Side-chain substitutions in a minibinder against a DjlA domain protein

The surface that the binder covers is mostly helical, and it mixes aliphatic and aromatic side chains with acidic residues and arginines. It belongs to a co-chaperone DjlA N-terminal domain-containing protein from Cytophagales, and the sequence used here may represent just one domain of that protein.

Target sequence: MIQNTETPDLYIGLGSLIYALAKVDGNFQLDEMQTAKEILAKEPHGELALYALMLREEYDETVEEAYAFAMRRFSSQRDQFDKPTQKRFLDLLQRIANAHDDVSRKEQALIDRFRRDARRLRALPSGQPSRPTPVS

The binder is an 86-residue minibinder that meets this surface mainly through its second helix, with some help from the first.

Starting binder sequence: MTREELLKKVEKLLKAVEKNRKKVGRKYQKMKAQVDEMMEAASADGKISKLLEETQSQLDLGEVLALMAHYKIERPLEEIIRILKA

Modelled complex:
């Protein structure tokens, strides 16, 4: 069993999600990007998240493309994408969105969307390995 | 080797790494597009669809890792160029 359930795959998703947040208002938010870089520098796989974010920027992806990419990563690592991890990612997104002024309507809508979608992933059946031994 | 000769060699290497990074990125984008087409074609077969989802997941990861490796080479080469041109 892995003691830390946060895998590199989750941080690739996080980086793409931060990119989506930074772009959602139609303008590239430089202050949010600098804040994101500072926050990611303190995370276990923050470098991977940063390069995933930079890749989305290099490709000039839309908000929806980047969001879909993030959710695909979280879905593929659903067992590691547990409630504590989701709460931590939500806290990170809120901190980034608060970097300069009030959180915009679109930023809050994106964060709320992520909260709902992440909760739905937890509700899906996980790959439970249970092989119960019946009591006869 | 003169300072100017070193600068030319470093610039040549940086260009080669940048060219390779862009080529690798295009190859990953093509492979991911092919998997997308396969997933549409196989949507009725749950076992194949799940394996294609796994393939897509690994392509996504491999893409980021490959491009990150290139950026990590480019960064110090760019710094050397700045030093030599100072």
């Amino acid at each position: 069993m892995i003691q830390n359930t946060e895998t590199p795959d989750l941080y690739i998703g996080l980086g793409s999600l931060i990119y989506a947040l930074a772009k959602v208002d139609g303008n590239f938010q430089l202050d949010e990007m600098q804040t994101a870089k500072e926050i990611l520098a303190k995370e276990p796989h923050g470098e991977l998240a940063l390069y995933a974010l930079m890749l989305r920027e290099e490709y000039d992806e839309t908000v929806e493309e980047a969001y879909a990419f993030a959710m695909r990563r979280f879905s593929s690592q659903r067992d590691q994408f547990d409630k504590p991890t989701q709460k931590r990612f939500l806290d990170l997104l809120q901190r980034i969105a608060n970097a300069h002024d009030d959180v915009s309507r679109k930023e809050q809508a994106l964060i709320d969307r992520f909260r709902r979608d992440a909760r739905r992933l937890r509700a899906l059946p996980s790959g439970q390995p249970s092989r119960p031994t019946p009591v006869s | 080797m003169t300072r100017e000769e070193l600068l030319k060699k470093v610039e040549k290497l940086l260009k080669a790494v940048e060219k390779n990074r862009k080529k690798v990125g295009r190859k990953y984008q093509k492979m991911k597009a092919q998997v997308d087409e396969m997933m549409e074609a196989a949507s009725a077969d749950g076992k194949i669809s799940k394996l294609l989802e796994e393939t897509q997941s690994q392509l996504d990861l491999g893409e980021v890792l490959a491009l990150m490796a290139h950026y990590k080479i480019e960064r110090p080469l760019e710094e050397i160029i700045r030093i030599l041109k100072a």

All structures and binding effects described here are computed predictions, not measurements. Each design makes one substitution in the binder and is compared with the incumbent, the best sequence up to that point. A substitution is carried forward only when its design becomes the incumbent.

The first design makes D60N in helix 2. The binder's aspartate rests against target F69 and R73 and forms salt bridges with target R72 and R73. Predicted binding is greatly improved, and this design becomes the incumbent. The asparagine keeps only the contact with F69, while binder L61 shifts from target I12 to L48. Losing salt bridges does not in itself explain a gain. One possibility is that a neutral amide is easier to bury beside an aromatic ring than a carboxylate, which holds water tightly.

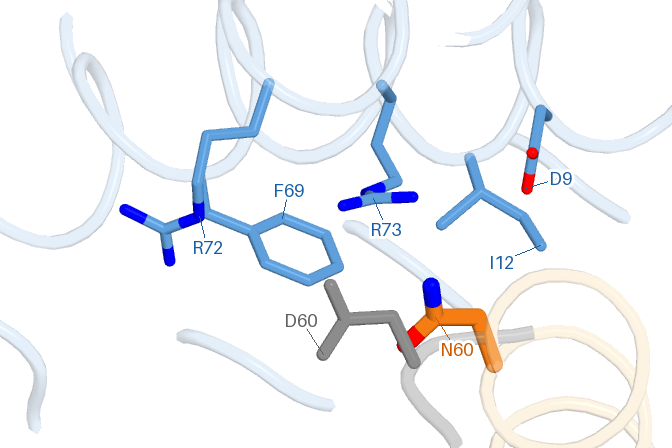
D60N with target D9, I12, F69, R72 and R73, showing the old side chain in gray, the new one in orange and target residues in blue. Only one of the repeated predictions is pictured each time, with dashes for its possible hydrogen bonds; some don't hold up in repeat predictions, and the text doesn't count them.

S57H replaces a helix 2 serine that hydrogen bonds to target D9. Predicted affinity falls sharply, so the serine stays. Histidine preserves the hydrogen bond and also presses against D9, and binder L61 regains its contact with target I12. Since the added contacts bring no benefit, the likely trouble is that the ring is too bulky here.

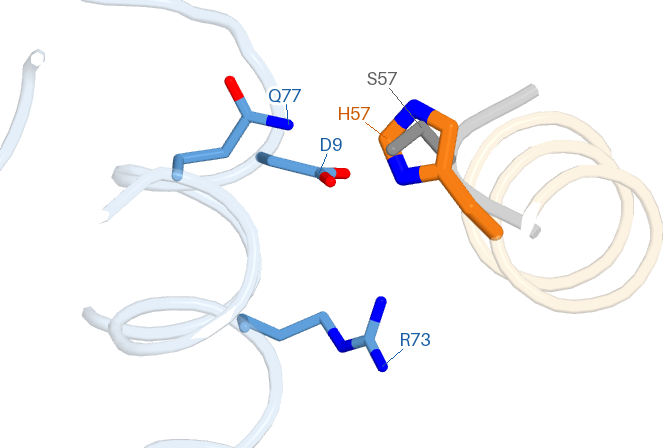
S57H beside target D9, R73 and Q77.

Farther along helix 2, Y71K exchanges a tyrosine that lies against target Y51 and M54 and hydrogen bonds to target E58. The design outperforms the incumbent in silico by a wide margin, and Y71K is carried forward with D60N. Lysine still touches Y51 and M54, but the hydrogen bond is gone. Its flexible chain may fit more easily than a rigid ring, and its charge may suit a region flanked by target E47 and E58, although it forms no salt bridge in the model.

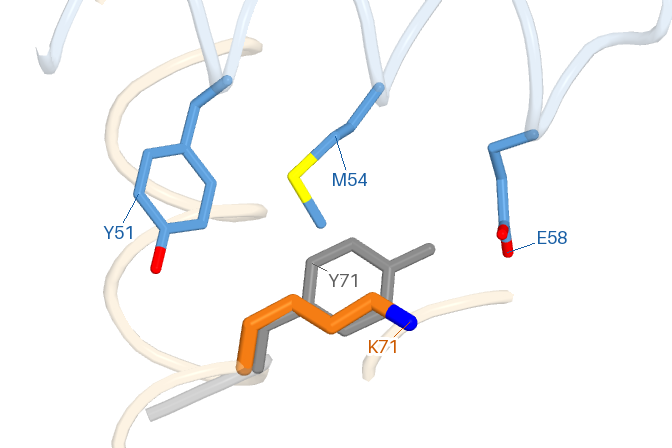
Y71K with target Y51, M54 and E58.

E63L alters the middle of helix 2, where the glutamate packs against target L55 and Y59, hydrogen bonds to Y59 and forms a salt bridge with target R56. The calculation strongly disfavors it, and E63 is retained. No reliable bound arrangement emerges, so the contacts of the leucine cannot be described. A hydrocarbon side chain can supply neither polar interaction, which probably accounts for the loss.

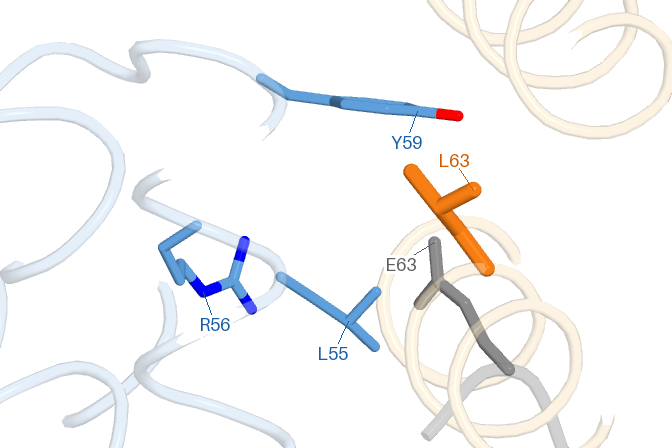
The site of E63L, with target L55, R56 and Y59.

R75N shortens a helix 2 arginine that only grazes target Y51. Predicted binding is essentially unchanged, and the incumbent stands. Asparagine makes the same glancing contact, suggesting that neither length nor positive charge counts for much at this edge of the interface.

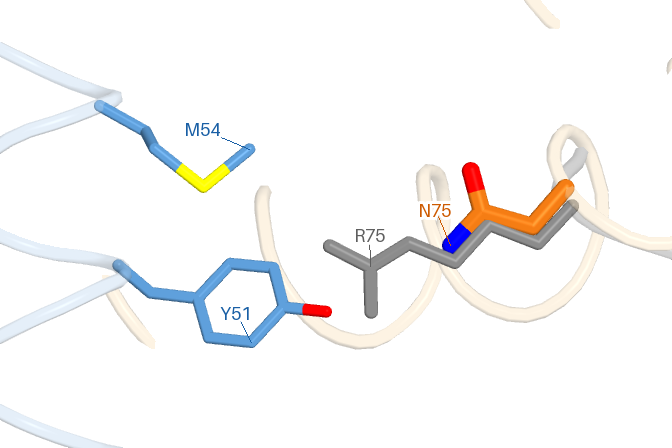
R75N near target Y51 and M54.

E63K reverses the charge of the binder glutamate that pairs with target R56 and contacts target L55 and Y59. Predicted binding is greatly reduced, and the substitution is dropped. Again the binder cannot be placed on the target with any certainty. Lysine would bring a positive charge close to R56, but neutral leucine also does badly, so the simplest shared explanation is the missing carboxylate.

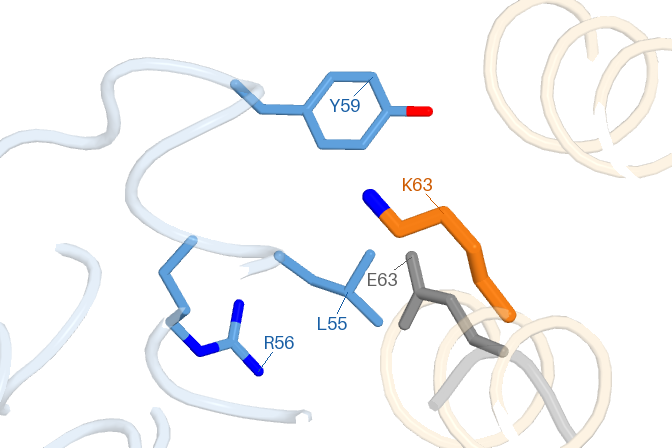
The site of E63K, with target L55, R56 and Y59.

In M68L, the residue replaced is a helix 2 methionine lying against target E47 and Y51. This design badly underperforms the incumbent in silico, and methionine is kept. Leucine touches the same residues, so the contacts alone do not explain the result. Perhaps the unbranched methionine follows the surface in a way that the forked end of leucine cannot.

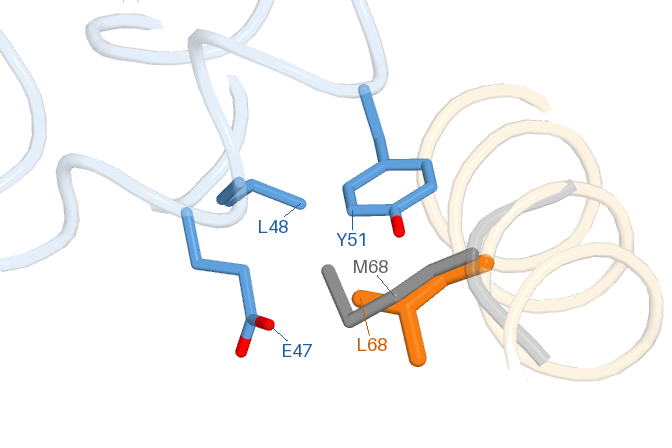
M68L with target E47, L48 and Y51.

K71I revisits the binder lysine that rests on target Y51 and M54. Predicted affinity falls, and lysine remains. Isoleucine reaches Y51 but no longer M54. It is shorter, stiffer and uncharged, which fits the idea that this position prefers a long, flexible, positive side chain, though the comparison cannot separate these properties.

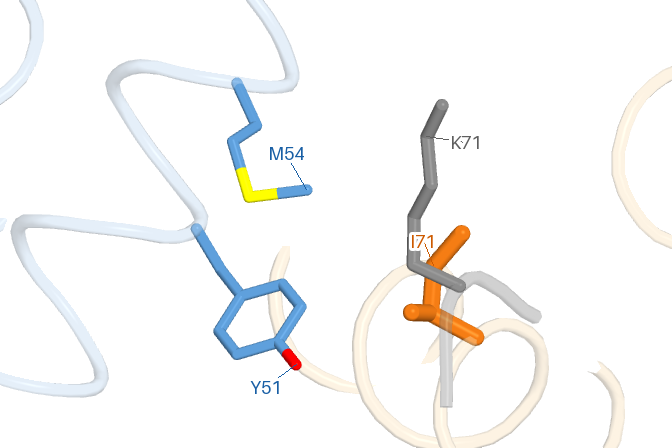
K71I beside target Y51 and M54.

Q56L replaces a helix 2 glutamine that hydrogen bonds to target R73. The calculation has no clear preference, so glutamine stays. Leucine merely brushes target R72 and R73. Elsewhere, binder D36 gains a salt bridge with R72, and binder E53 pairs with R73 and touches target S76. Either these contacts offset the lost hydrogen bond or that bond contributes little.

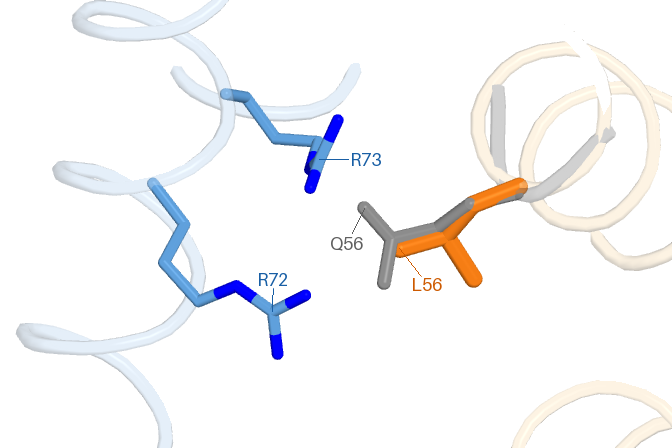
Q56L with target R72 and R73.

V64I adds one carbon to a helix 2 valine nestled among target I12, L48, Y51 and A52. There is a large drop in predicted affinity, and the incumbent holds. Isoleucine has the same neighbors, but the salt bridge between binder E63 and target R56 disappears. A plausible reading is that valine already fills the available space, and extra volume nudges the helix enough to disturb the adjacent residue.

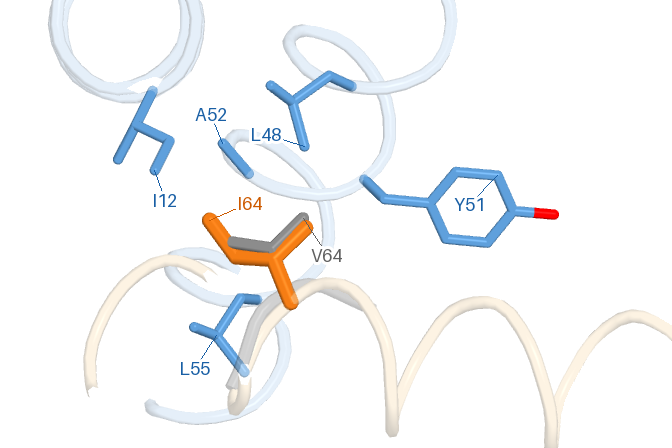
V64I among target I12, L48, Y51, A52 and L55.

Q34M lies in helix 1, at a glutamine with no persistent contact with the target. Predicted binding stays about level, and the substitution is not adopted. Methionine finds no lasting partner either, so its greater hydrophobicity presumably has nothing on the target to act on.

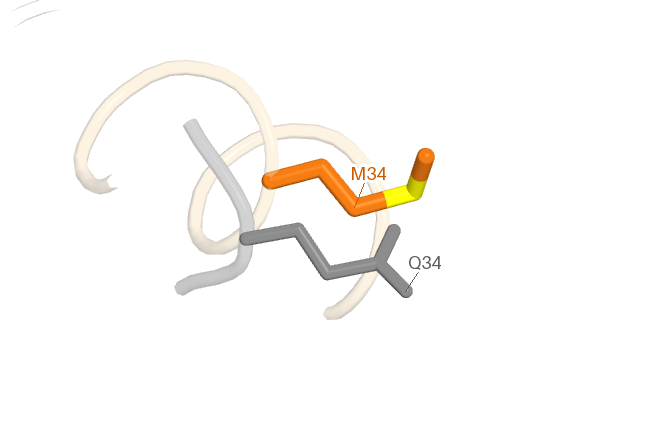
Q34M on the binder, with no target residue near enough to be drawn.

K50S removes a lysine early in helix 2 that does not consistently touch the target. The design performs much like the incumbent in silico and does not replace it. Serine is equally disengaged, and the lost charge appears to be too far from the contact surface to matter.

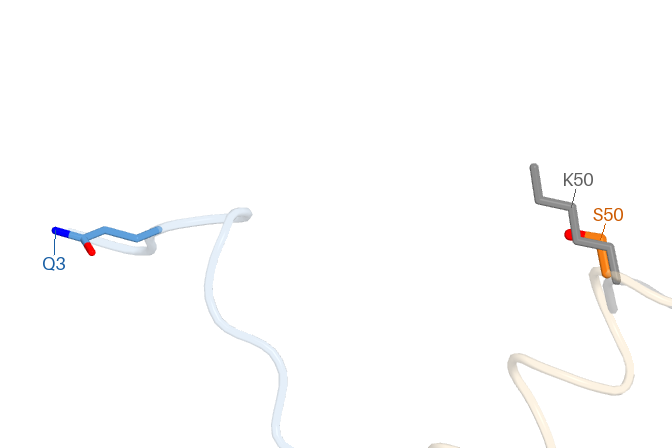
K50S with target Q3.

L67A trims a helix 2 leucine that covers target Y51, M54 and L55. Predicted binding is reduced, so the incumbent keeps its leucine. Alanine holds on to L55 alone. Its methyl group probably leaves uncovered much of the hydrophobic patch that the larger side chain shields from water.

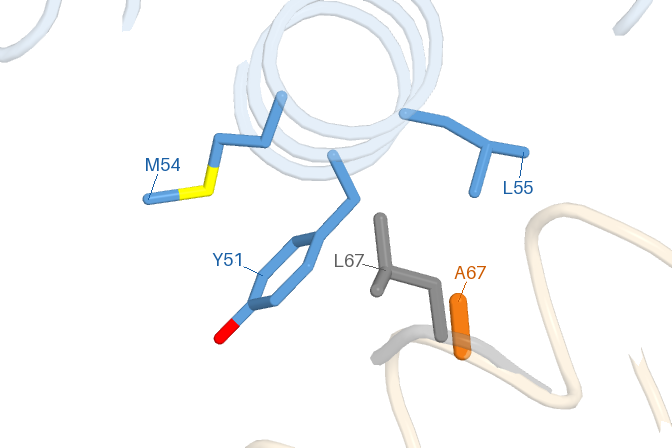
L67A with target Y51, M54 and L55.

R75S puts a small hydroxyl-bearing residue in place of the binder arginine that skims target Y51. Predicted affinity hardly moves, and arginine is retained. Serine makes no sustained contact with the target, which supports the view that the light touch on Y51 is dispensable.

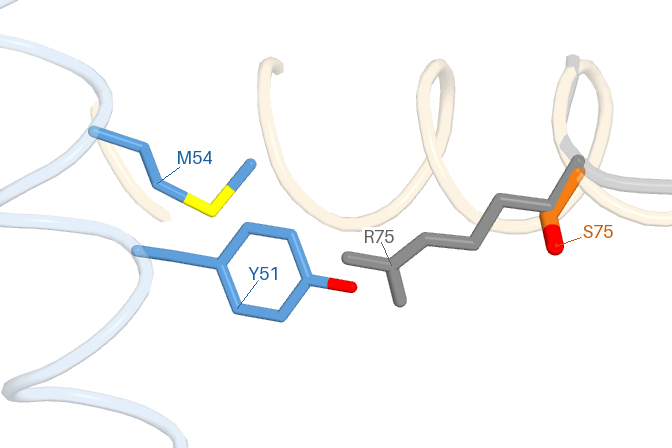
R75S near target Y51 and M54.

S57L returns to the binder serine that hydrogen bonds to target D9. It is disfavored by the calculation and set aside. Leucine leans on D9 with no hydrogen bond, placing hydrocarbon next to a charged group. Taken with histidine, which keeps the bond and still loses, this suggests that small size matters at position 57 and that hydrogen bonding alone is not enough.

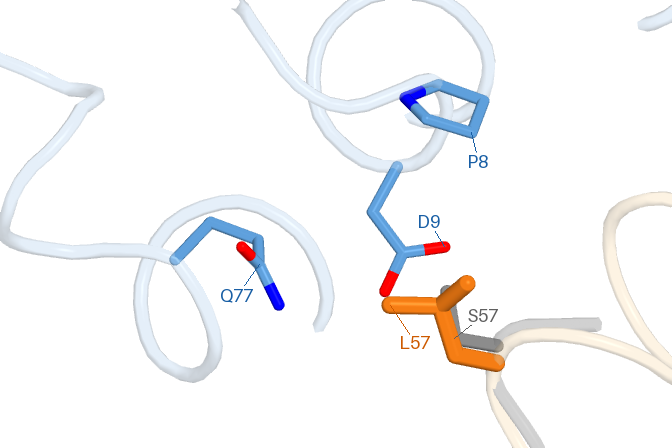
S57L beside target P8, D9 and Q77.

Q56W introduces a large aromatic ring where the binder glutamine hydrogen bonds to target R73. Predicted binding is about the same, leaving the incumbent in place. Tryptophan spreads over target F69, R72 and R73. Binder D36 gains a salt bridge to R72 and binder E53 pairs with both arginines, while binder E63 loses its bridge to target R56. Gains and losses may cancel, and together with Q56L the result points to a tolerant position.

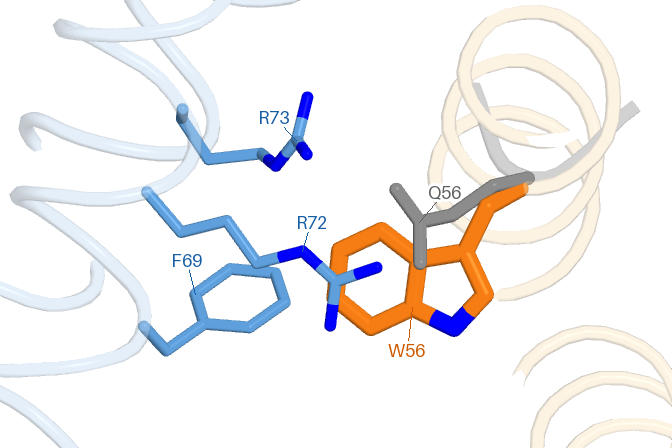
Q56W with target F69, R72 and R73.

V64K places a lysine where the binder valine meets target I12, L48, Y51 and A52. Predicted affinity falls steeply, and valine stays. The calculation gives no dependable picture of this complex. Lysine would bring both extra length and a charge into a largely nonpolar hollow, and the isoleucine result suggests that there is little room even without the charge.

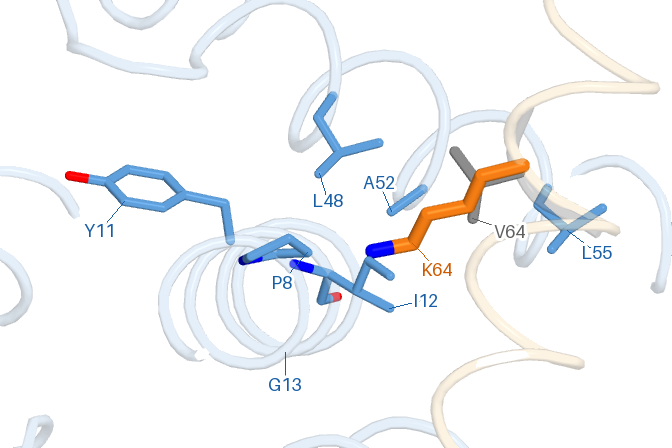
V64K laid onto the incumbent's pose, with target residues including I12, L48, A52 and L55.

L67F makes an aromatic residue of the binder leucine that sits over target Y51, M54 and L55. Predicted affinity rises, and this design becomes the incumbent, adding L67F to D60N and Y71K. Phenylalanine keeps those contacts and extends to target E58, while binder K72 gains a contact with Y51. Alanine, leucine and phenylalanine rank in order of increasing size, so broader coverage of the patch is the likely reason.

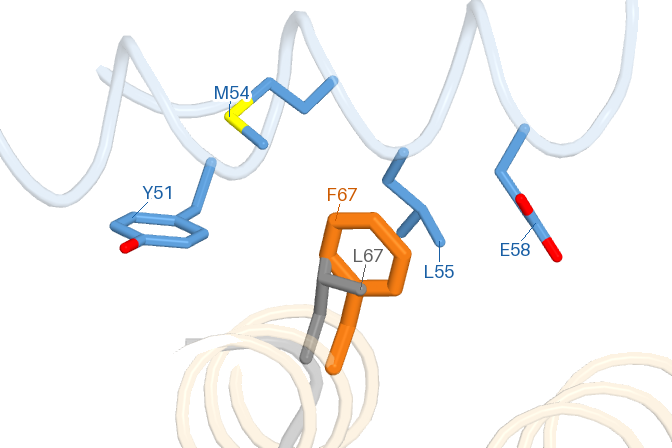
L67F with target Y51, M54, L55 and E58.

R75N is now made in the F67 background, where the binder arginine hydrogen bonds to target Y51. Predicted binding is effectively unchanged, and arginine remains. Asparagine gives up the hydrogen bond and only brushes the tyrosine. A bond at the rim probably earns little because water can satisfy the same groups.

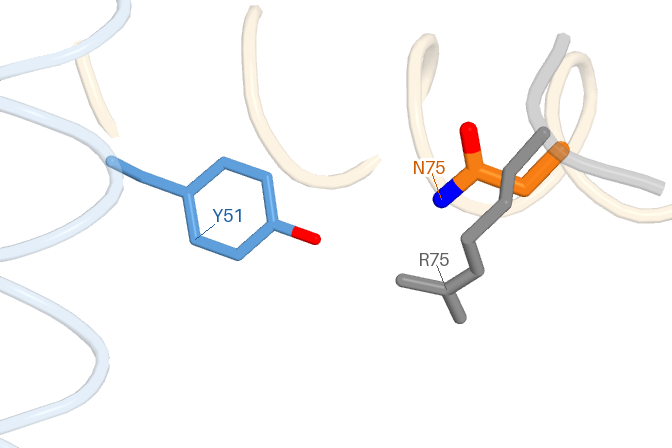
R75N beside target Y51.

The best design overall carries D60N, L67F and Y71K. It far outperforms the starting design in silico, and its interface is predicted with confidence.

Final binder sequence: MTREELLKKVEKLLKAVEKNRKKVGRKYQKMKAQVDEMMEAASADGKISKLLEETQSQLNLGEVLAFMAHKKIERPLEEIIRILKA

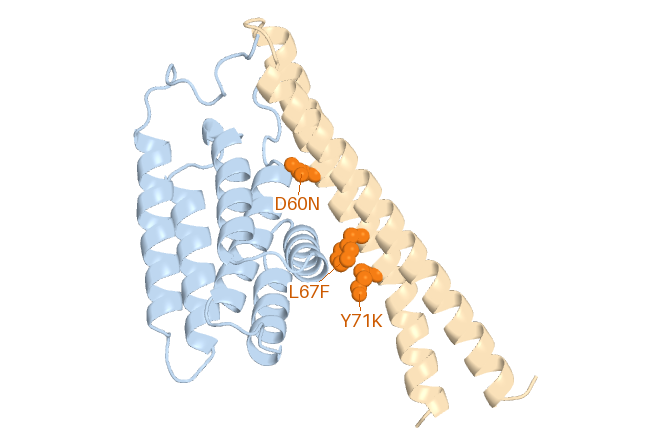
The whole final complex, with the target in pale blue, the binder in pale orange and the side chains changed by D60N, L67F and Y71K as orange spheres.

Against this target, the predictions favor a helix that fits closely along the hydrophobic surface formed by target I12, L48, Y51, A52, M54 and L55. Each binder position there has its own preference. Position 64 does best with a compact valine, position 67 with a broad phenylalanine, and position 68 with a flexible methionine. Beside them, lysine is favored over tyrosine or isoleucine at position 71.

Around that core, the predictions favor particular polar residues on the binder: glutamate at 63 to engage target R56 and Y59, a small serine at 57 facing target D9, and neutral asparagine over aspartate at 60, against target F69. Binder positions 34, 50, 56 and 75 accept the substitutions tried with little change in predicted binding. The changes to avoid, by these calculations, are added bulk at 57 or 64, loss of the carboxylate at 63, a very small side chain at 67, and the branched aliphatic replacements tried at 68 and 71.